Biochemist: The target is Suppressor for copper-sensitivity C from Enterobacterales, and the binder is a nanobody.

Target sequence: MKKILITFLLFFASAQVMAADPITPDQEQRAQKLIYDFLFNDPDSPRIGAKNPTLTLVVFTDYNCPYCKKFDPYLEKIVEKHPQVAVVFKFLPFRSESSLTAARDALTVWRSHPEQFMKFNETLMAKKGYHDDASIQEAQKRAGVNVSTPDDTSLVTVKRSLIIAEKLGIQGTPATLIGEGLLPGWVPFEQFDEMVTDALKNR

Starting nanobody: QLQLVESGGGLVQAGGSMRLSCAASGSIIIYPMGWHRQAPGKQRELVAAIFSDSTIYDDSVKGRFTISRDNTKNTVYLQMNSLKVEDTAVYYCARQNGVLVPRYYWGQGTQVTVSS

Structure prediction before any mutation:
């Protein structure tokens, strides 16, 4: 079948089955709004920074990913530097079963004790190597939380994040939505800051 | 505003090679970049695209054309080898903005003419 201008669009949606479900323009618009709201307006996804942001970054991350651990400290720095910026966390537990356990605990902490989320997140990211049950429990103790059973919503949120990441062509972590672009992987903070600054200025 | 400036086009004999460049006035690393072409009286068609470590090519150019980028120079390249008369077209650089609802920024184009 001949390739058309839509092929460039499909390059970034290659992980979805676009041709399998013909939809009307109105259905497409409603689906885009649902995805947008999940990315940027989901109360069950942790967020930091501006309450009424002009730019919301969405970071897809994994507590066992070495580059995610290296990137994570940038997130607080960027919202401190730019008072118009917020960051939303989406967890993609790609590395191991404990990636899922940690993600579900973090999402449960966000729902029950949101002010403790960043301490828990930072503790999980600070540990080198993969987590196990003991290291996740230690991170809970350090953050002053106790998650005996992660809530059901945490699993739904992770599943939605995986579906949306697939639709966006995200195959690894970290990955960060910055305005109308996607930063795959890690870069030095100065480069990250330049990208955020450019998105704020729309230059 | 974003500016995309193509260069490197011109006249080349069939079987020859040519390299196109697209200089962007801003960062390209977080955006899909691509080359399209339009022959007279025909629709603009995708030639090649690149994002991160992934590339795609139109079937008519696979094995002959290579897209690449230099993020430090904010520049995208199209190396065109084994050129054919049917490759004659205006070649346009594009940047795709918007992850959910794509929008495209286009350069002014550069003419490639392949003579027999």
């Amino acid at each position: 079948m001949k390739k058309i201008l839509i092929t460039f669009l499909l390059f970034f949606a290659s992980a979805q089955v676009m041709a399998a479900d013909p939809i009307t323009p109105d259905q497409e618009q409603r689906a885009q709004k649902l995805i947008y709201d999940f990315l940027f307006n989901d109360p069950d996804s942790p967020r930091i920074g501006a309450k009424n942001p002009t730019l919301t970054l969405v970071v897809f991350t994994d507590y066992n990913c070495p580059y995610c651990k290296k990137f994570d400290p940038y997130l607080e720095k960027i919202v401190e530097k730019h008072p118009q910026v917020a960051v939303v966390f989406k967890f993609l537990p790609f590395r191991s079963e404990s990636s899922l356990t940690a993600a579900r605990d973090a999402l449960t902490v966000w729902r029950s004790h949101p002010e403790q989320f960043m301490k828990f997140n930072e503790t999980l990211m600070a540990k080198k190597g993969y987590h196990d049950d003991a290291s996740i429990q230690e991170a809970q103790k350090r953050a002053g939380v106790n998650v005996s059973t992660p809530d059901d919503t945490s699993l739904v949120t992770v599943k939605r994040s995986l579906i949306i990441a697939e639709k966006l062509g995200i195959q690894g972590t970290p990955a960060t939505l910055i305005g109308e672009g996607l930063l795959p992987g890690w870069v030095p903070f100065e480069q990250f800051d330049e990208m955020v600054t450019d998105a704020l200025k729309n230059r | 505003q974003l500016q995309l400036v193509e260069s490197g086009g011109g006249l080349v004999q069939a079987g020859g090679s040519m390299r196109l460049s697209c200089a962007a006035s801003g960062s390209i690393i977080i955006y899909p970049m691509g080359w399209h072409r339009q022959a007279p009286g025909k629709q603009r068609e995708l030639v090649a695209a690149i994002f991160s470590d992934s590339t795609i090519y139109d079937d008519s150019v696979k094995g002959r054309f290579t897209i690449s980028r230099d993020n430090t120079k904010n520049t995208v390249y199209l190396q065109m080898n084994s050129l054919k008369v049917e490759d004659t077209a205006v070649y346009y650089c594009a940047r795709q903005n918007g992850v959910l609802v794509p929008r495209y920024y286009w350069g002014q184009g550069t003419q490639v003419t392949v003579s027999s």

How does it sit?

Structural biologist: All structures and binding outcomes here are computed predictions, not measurements. Numbering runs sequentially along each chain, not by an antibody scheme. In the binder's CDR1, Ile30 rests against target Ile178, Gly181, Leu182, Leu183 and Met195, and its backbone hydrogen-bonds to that of Leu182. In CDR2, Phe51 meets target Phe11, Leu182 and Pro184. In CDR3, Asn97 and Gly98 hydrogen-bond to target Glu180, Arg103 forms a salt bridge with it, and Val99 and Leu100 cover hydrophobic surface.

Biochemist: What does the first trial, M33F, do? Binder Met33 has no consistent target contact.

Structural biologist: Predicted binding is about the same, so the start remains the baseline, our best design so far. The pose shifts, but phenylalanine finds no steady partner either.

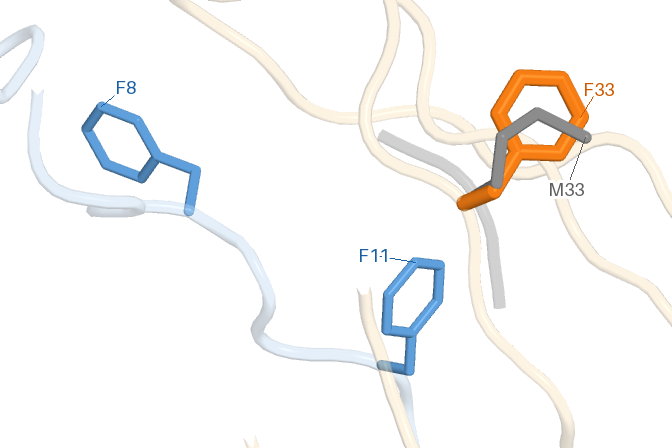
M33F near target Phe8 and Phe11, with the old side chain gray, the new one orange and target residues blue. Throughout, dashed lines are the polar contacts of just the one model drawn; only those that persist from model to model count as bonds in the text.

Biochemist: And P32L/Q96L/V99H? In the binder, Pro32 has no steady contact, Gln96 grazes target Phe8 and Leu9, and Val99 lies against target Leu168 and Leu177.

Structural biologist: This is a poorer predicted binder, with no reliable placement. Histidine may suit those leucines badly, but no single replacement can be blamed.

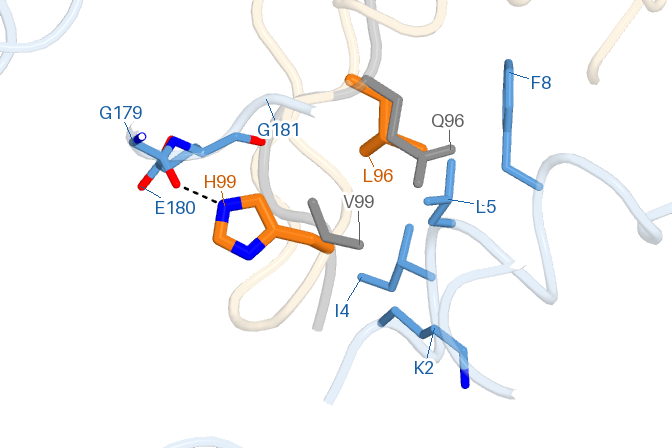
V99H and Q96L, with target Leu5, Phe8, Glu180 and Gly181.

Biochemist: What about I30Y, where isoleucine covers the target patch around Leu183 and Met195?

Structural biologist: It is predicted to be harmful. The pose is uncertain, so I can only suggest that the rigid ring is too bulky there.

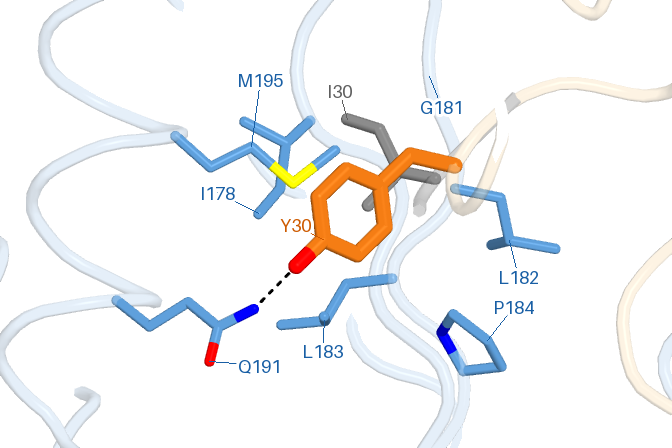
I30Y, with target Ile178, Leu182, Leu183 and Met195.

Biochemist: Binder Tyr104 just brushes target Phe8 and Leu9. How does Y104L fare?

Structural biologist: Predicted binding is much stronger, and this becomes the baseline. Leucine only grazes target Leu10, but the pose shifts and binder Phe51 gains contact with target Phe8. Removing the ring may let the nanobody settle better.

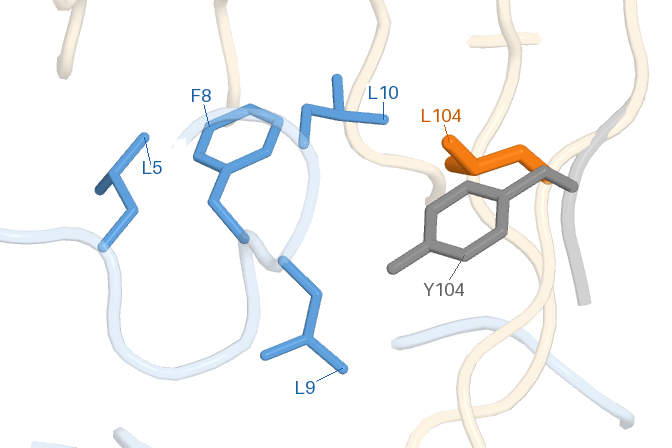
Y104L, with target Phe8, Leu9 and Leu10.

Biochemist: Next is Q96I/P102I. Binder Gln96 now lightly touches target Thr7 and Leu10, while binder Pro102 has no regular partner.

Structural biologist: The pair is predicted to be very harmful. No dependable pose emerges. Proline may help shape CDR3, though its effect isn't isolated.

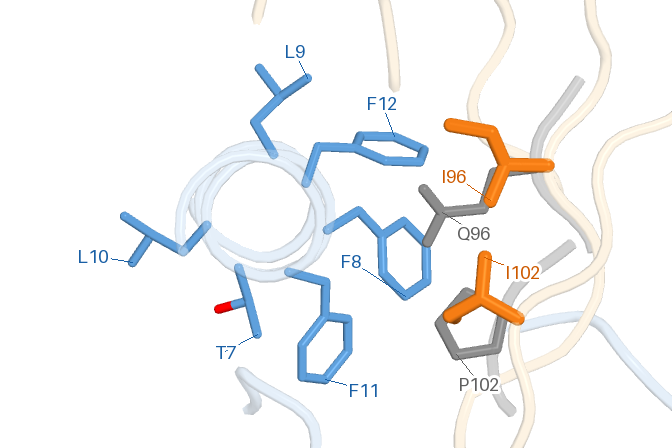
Q96I/P102I, with target Thr7 through Phe12.

Biochemist: What does I30K do to isoleucine's hold on the target's Leu183 and Met195 patch?

Structural biologist: Predicted binding is much weaker. Lysine keeps those contacts and adds a hydrogen bond to the backbone of target Ile178. The pose moves, with binder Gln96 gaining target Leu10 and binder Tyr31 losing target Glu180. Burying a charge probably costs more than the new bond repays.

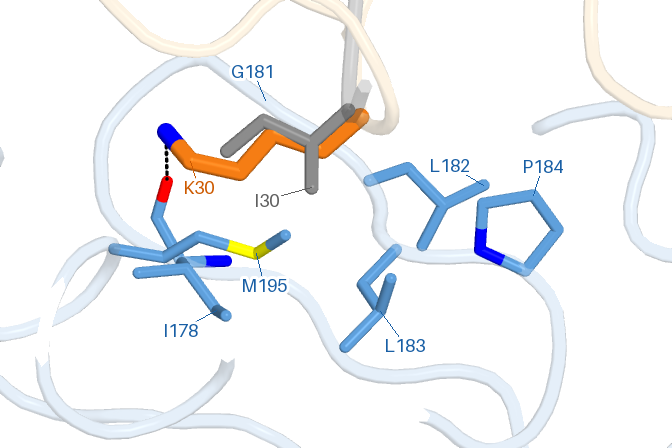
I30K, with target Ile178, Leu183 and Met195.

Biochemist: And P32V alone? The proline now skims target Thr7.

Structural biologist: It is a poorer predicted binder. Valine makes no lasting contact, and binder Ser52 loses target Pro184. Proline's constrained backbone may help position the loops.

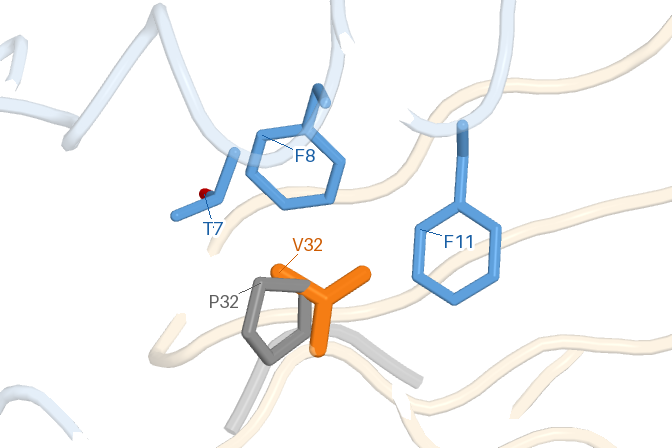
P32V, with target Thr7, Phe8 and Phe11.

Biochemist: Consider I30M/N97D/V101K. In the binder, Ile30 covers its hydrophobic patch, Asn97 hydrogen-bonds to target Glu180, and Val101 leans on target Gln32.

Structural biologist: Together they are predicted to be helpful, and all three enter the baseline. Methionine retains isoleucine's contacts, lysine still meets Gln32, and aspartate loses the hydrogen bond, scarcely reaching Glu180. Flexible methionine might fit better, but the credit can't be divided.

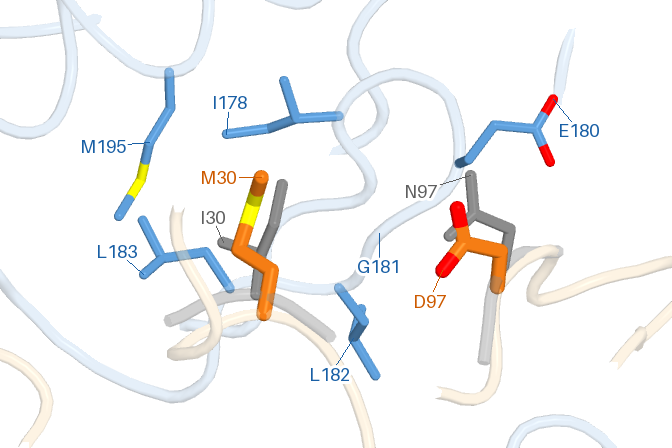
I30M and N97D, with target Ile178, Glu180, Leu183 and Met195.

Biochemist: What of I29T/V99I? Binder Ile29 grazes target Pro184, Val187, Gln191 and Met195, and binder Val99 sits against target Leu168, Leu177 and Gly181.

Structural biologist: Predicted binding is weaker. Threonine contacts Met195 and isoleucine keeps valine's partners, but binder Leu100 loses target Leu39. The larger neighbour may nudge it away, though either replacement could be responsible.

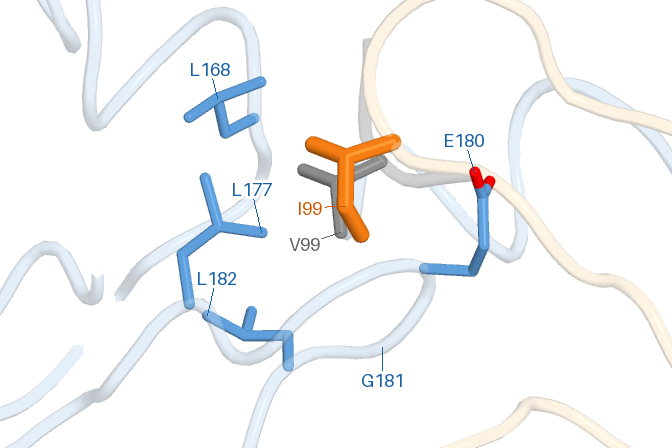
V99I, with target Leu168, Leu177 and Gly181.

Biochemist: In CDR2, Ile56 rests on target Phe8 and Phe12. What happens with I56K?

Structural biologist: It gives a better predicted binder and a new baseline. Lysine hydrogen-bonds to the backbone of target Leu10 and lies against target Phe11, which binder Gln96 stops contacting. A long chain with a polar tip may suit this mix of rings and exposed backbone.

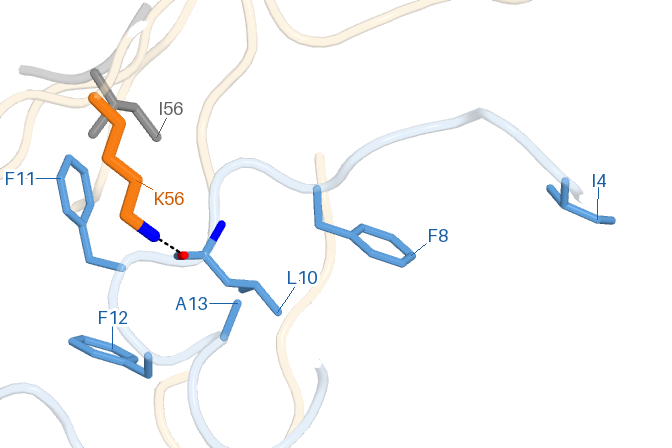
I56K, with target Phe8, Leu10, Phe11 and Phe12.

Biochemist: K101V restores valine where lysine meets target Gln32. Does that matter?

Structural biologist: It is predicted to be harmless but no improvement, so lysine stays. Valine touches Gln32 only faintly, suggesting that this contact contributes little.

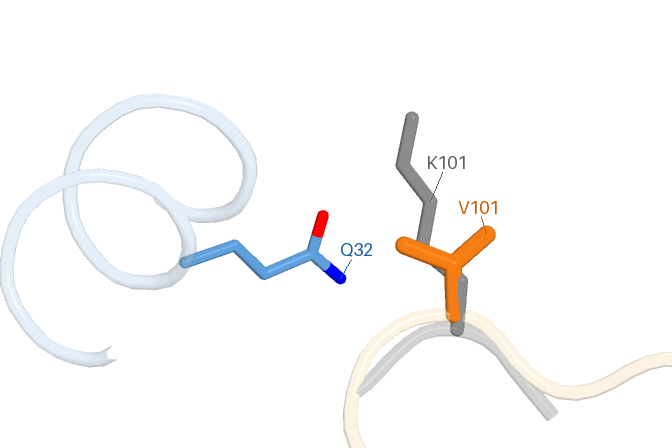
K101V, with target Gln32.

Biochemist: How about Y31F/P32E/S52T? In the binder, Tyr31 contacts target Glu180 and Gly181, Pro32 now meets target Phe11, and Ser52 meets target Pro184.

Structural biologist: That is a much poorer predicted binder, and it can't be placed with confidence. Losing proline is a plausible cause, given P32V, but the other replacements may contribute.

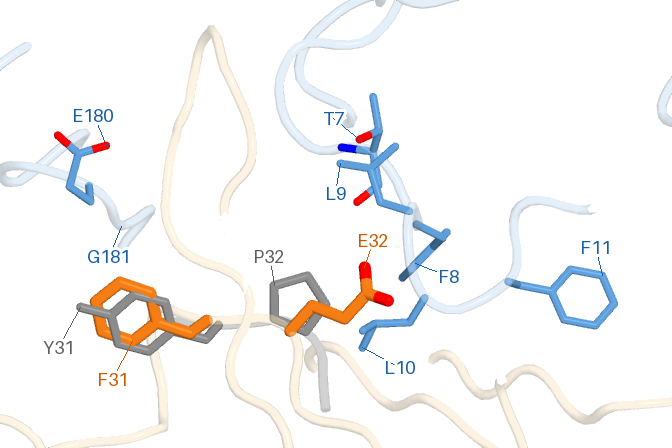
P32E and Y31F, with target Phe11, Glu180 and Gly181.

Biochemist: And V99L, where valine touches target Leu168, Leu177 and Gly181?

Structural biologist: Predicted binding hardly changes, and valine stays. Leucine keeps both target leucines and trades Gly181 for Leu182, so the site appears to accept another aliphatic shape.

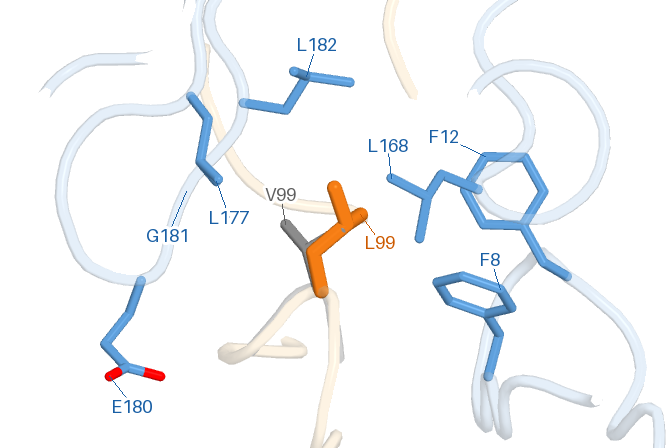
V99L, with target Leu168, Leu177 and Leu182.

Biochemist: Then D97N/L100I? Binder Asp97 scarcely reaches target Glu180, and binder Leu100 lies on target Ile35, Tyr36 and Leu39.

Structural biologist: Predicted binding is stronger, and both join the baseline. Asparagine recovers the hydrogen bond to Glu180, while isoleucine keeps leucine's partners and adds target Gln32. Relief of repulsion between acids, a closer fit to the helix, or both could explain it.

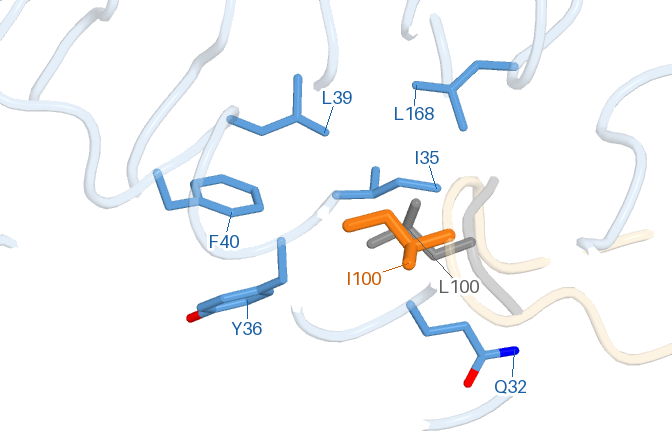
L100I, with target Gln32, Ile35, Tyr36 and Leu39.

Biochemist: Binder Leu104 now brushes target Phe8. What does L104D do?

Structural biologist: It is predicted to be neutral, so leucine remains. In a shifted pose, aspartate and binder His36 and Ala49 all meet target Phe12. The earlier gain here may owe more to losing tyrosine than to adding leucine.

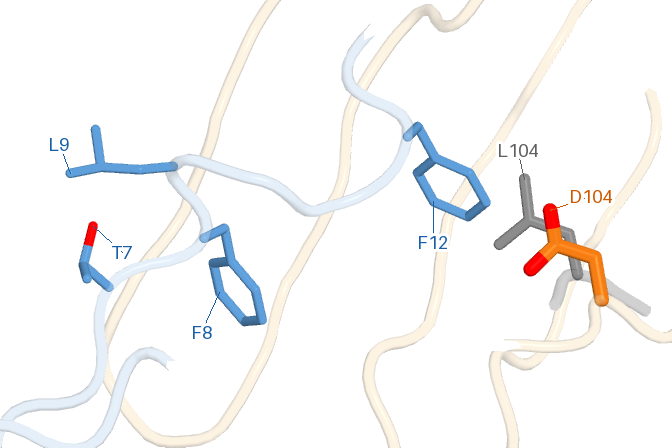
L104D, with target Phe8, Leu9 and Phe12.

Biochemist: What about G34Y? The glycine has no stable contact.

Structural biologist: Predicted binding is similar, and the baseline stands. Tyrosine reaches target Leu10 and Phe11, and binder Leu46 meets target Thr7. The contacts don't explain why this brings no gain.

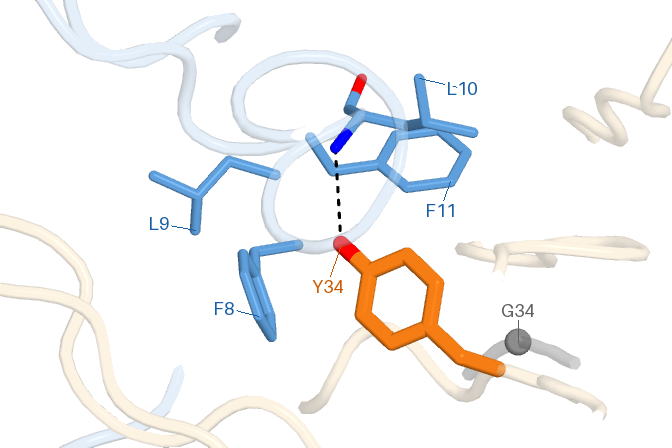
G34Y, with target Leu10 and Phe11.

Biochemist: And P32L/G98Y/L104F? In the binder, Pro32 rests on target Phe11, Gly98 shares a backbone hydrogen bond with target Glu180, and Leu104 grazes target Phe8.

Structural biologist: The combination is predicted to be very harmful. The new leucine and phenylalanine lack steady contacts. Tyrosine keeps the backbone bond and meets target Leu9, Leu168, Gly181 and Leu182. The pose shifts, and binder Val99 leaves target Leu168, Leu177 and Gly181 for Glu180. Tyrosine may displace valine from its hydrophobic site, though the other replacements could also hurt.

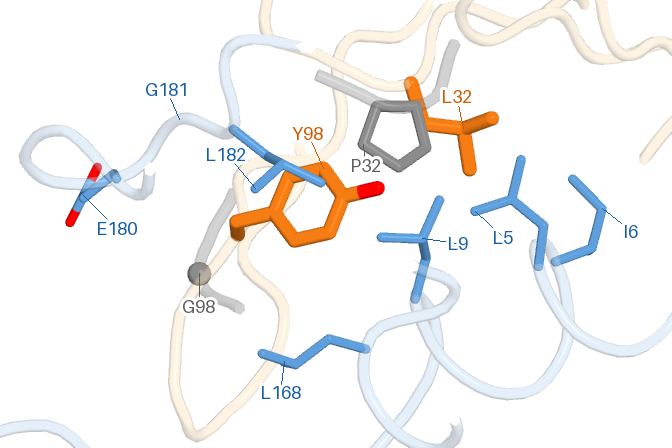
G98Y and P32L, with target Leu9, Leu168, Glu180 and Leu182.

Biochemist: Which design is best overall?

Structural biologist: The one carrying I30M/I56K/L100I/V101K/Y104L. It is a much better predicted binder than the start, with a confidently modelled interface.

Final nanobody: QLQLVESGGGLVQAGGSMRLSCAASGSIIMYPMGWHRQAPGKQRELVAAIFSDSTKYDDSVKGRFTISRDNTKNTVYLQMNSLKVEDTAVYYCARQNGVIKPRLYWGQGTQVTVSS

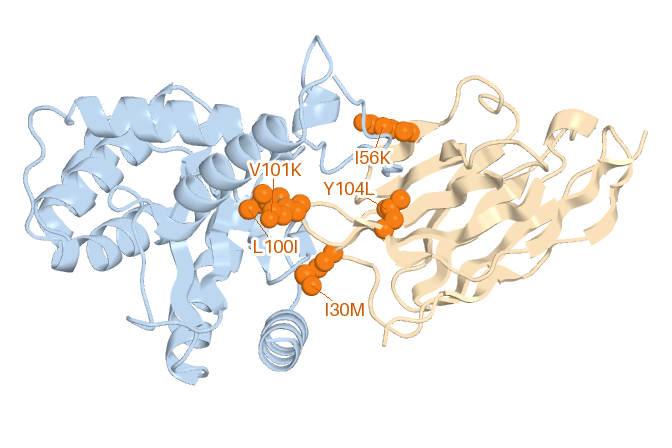
The final complex, with the target pale blue, the binder pale orange and side chains that differ from the start as orange spheres.

Biochemist: So what does this target want from a binder?

Structural biologist: The predictions favor hydrophobic packing around a polar anchor at target Glu180. The binder holds that acid with neutral Asn97, the backbone of Gly98 and positive Arg103. Beside it, they favor methionine or isoleucine at binder position 30, with a backbone bond to target Leu182, and valine or leucine at 99 against target Leu168 and Leu177. An aliphatic side chain at binder position 100 covers the target helix around Tyr36, while binder Phe51 and Ser52 cover target Pro184.

Elsewhere on the binder, they favor proline at 32, leucine or aspartate over tyrosine at 104, and lysine at 56, although its contacts don't persist in the final model. They argue against lysine or tyrosine at 30 and against replacing Pro32. An acid at 97 and a bulky ring at 98 also look best avoided, though that evidence comes only from combined replacements.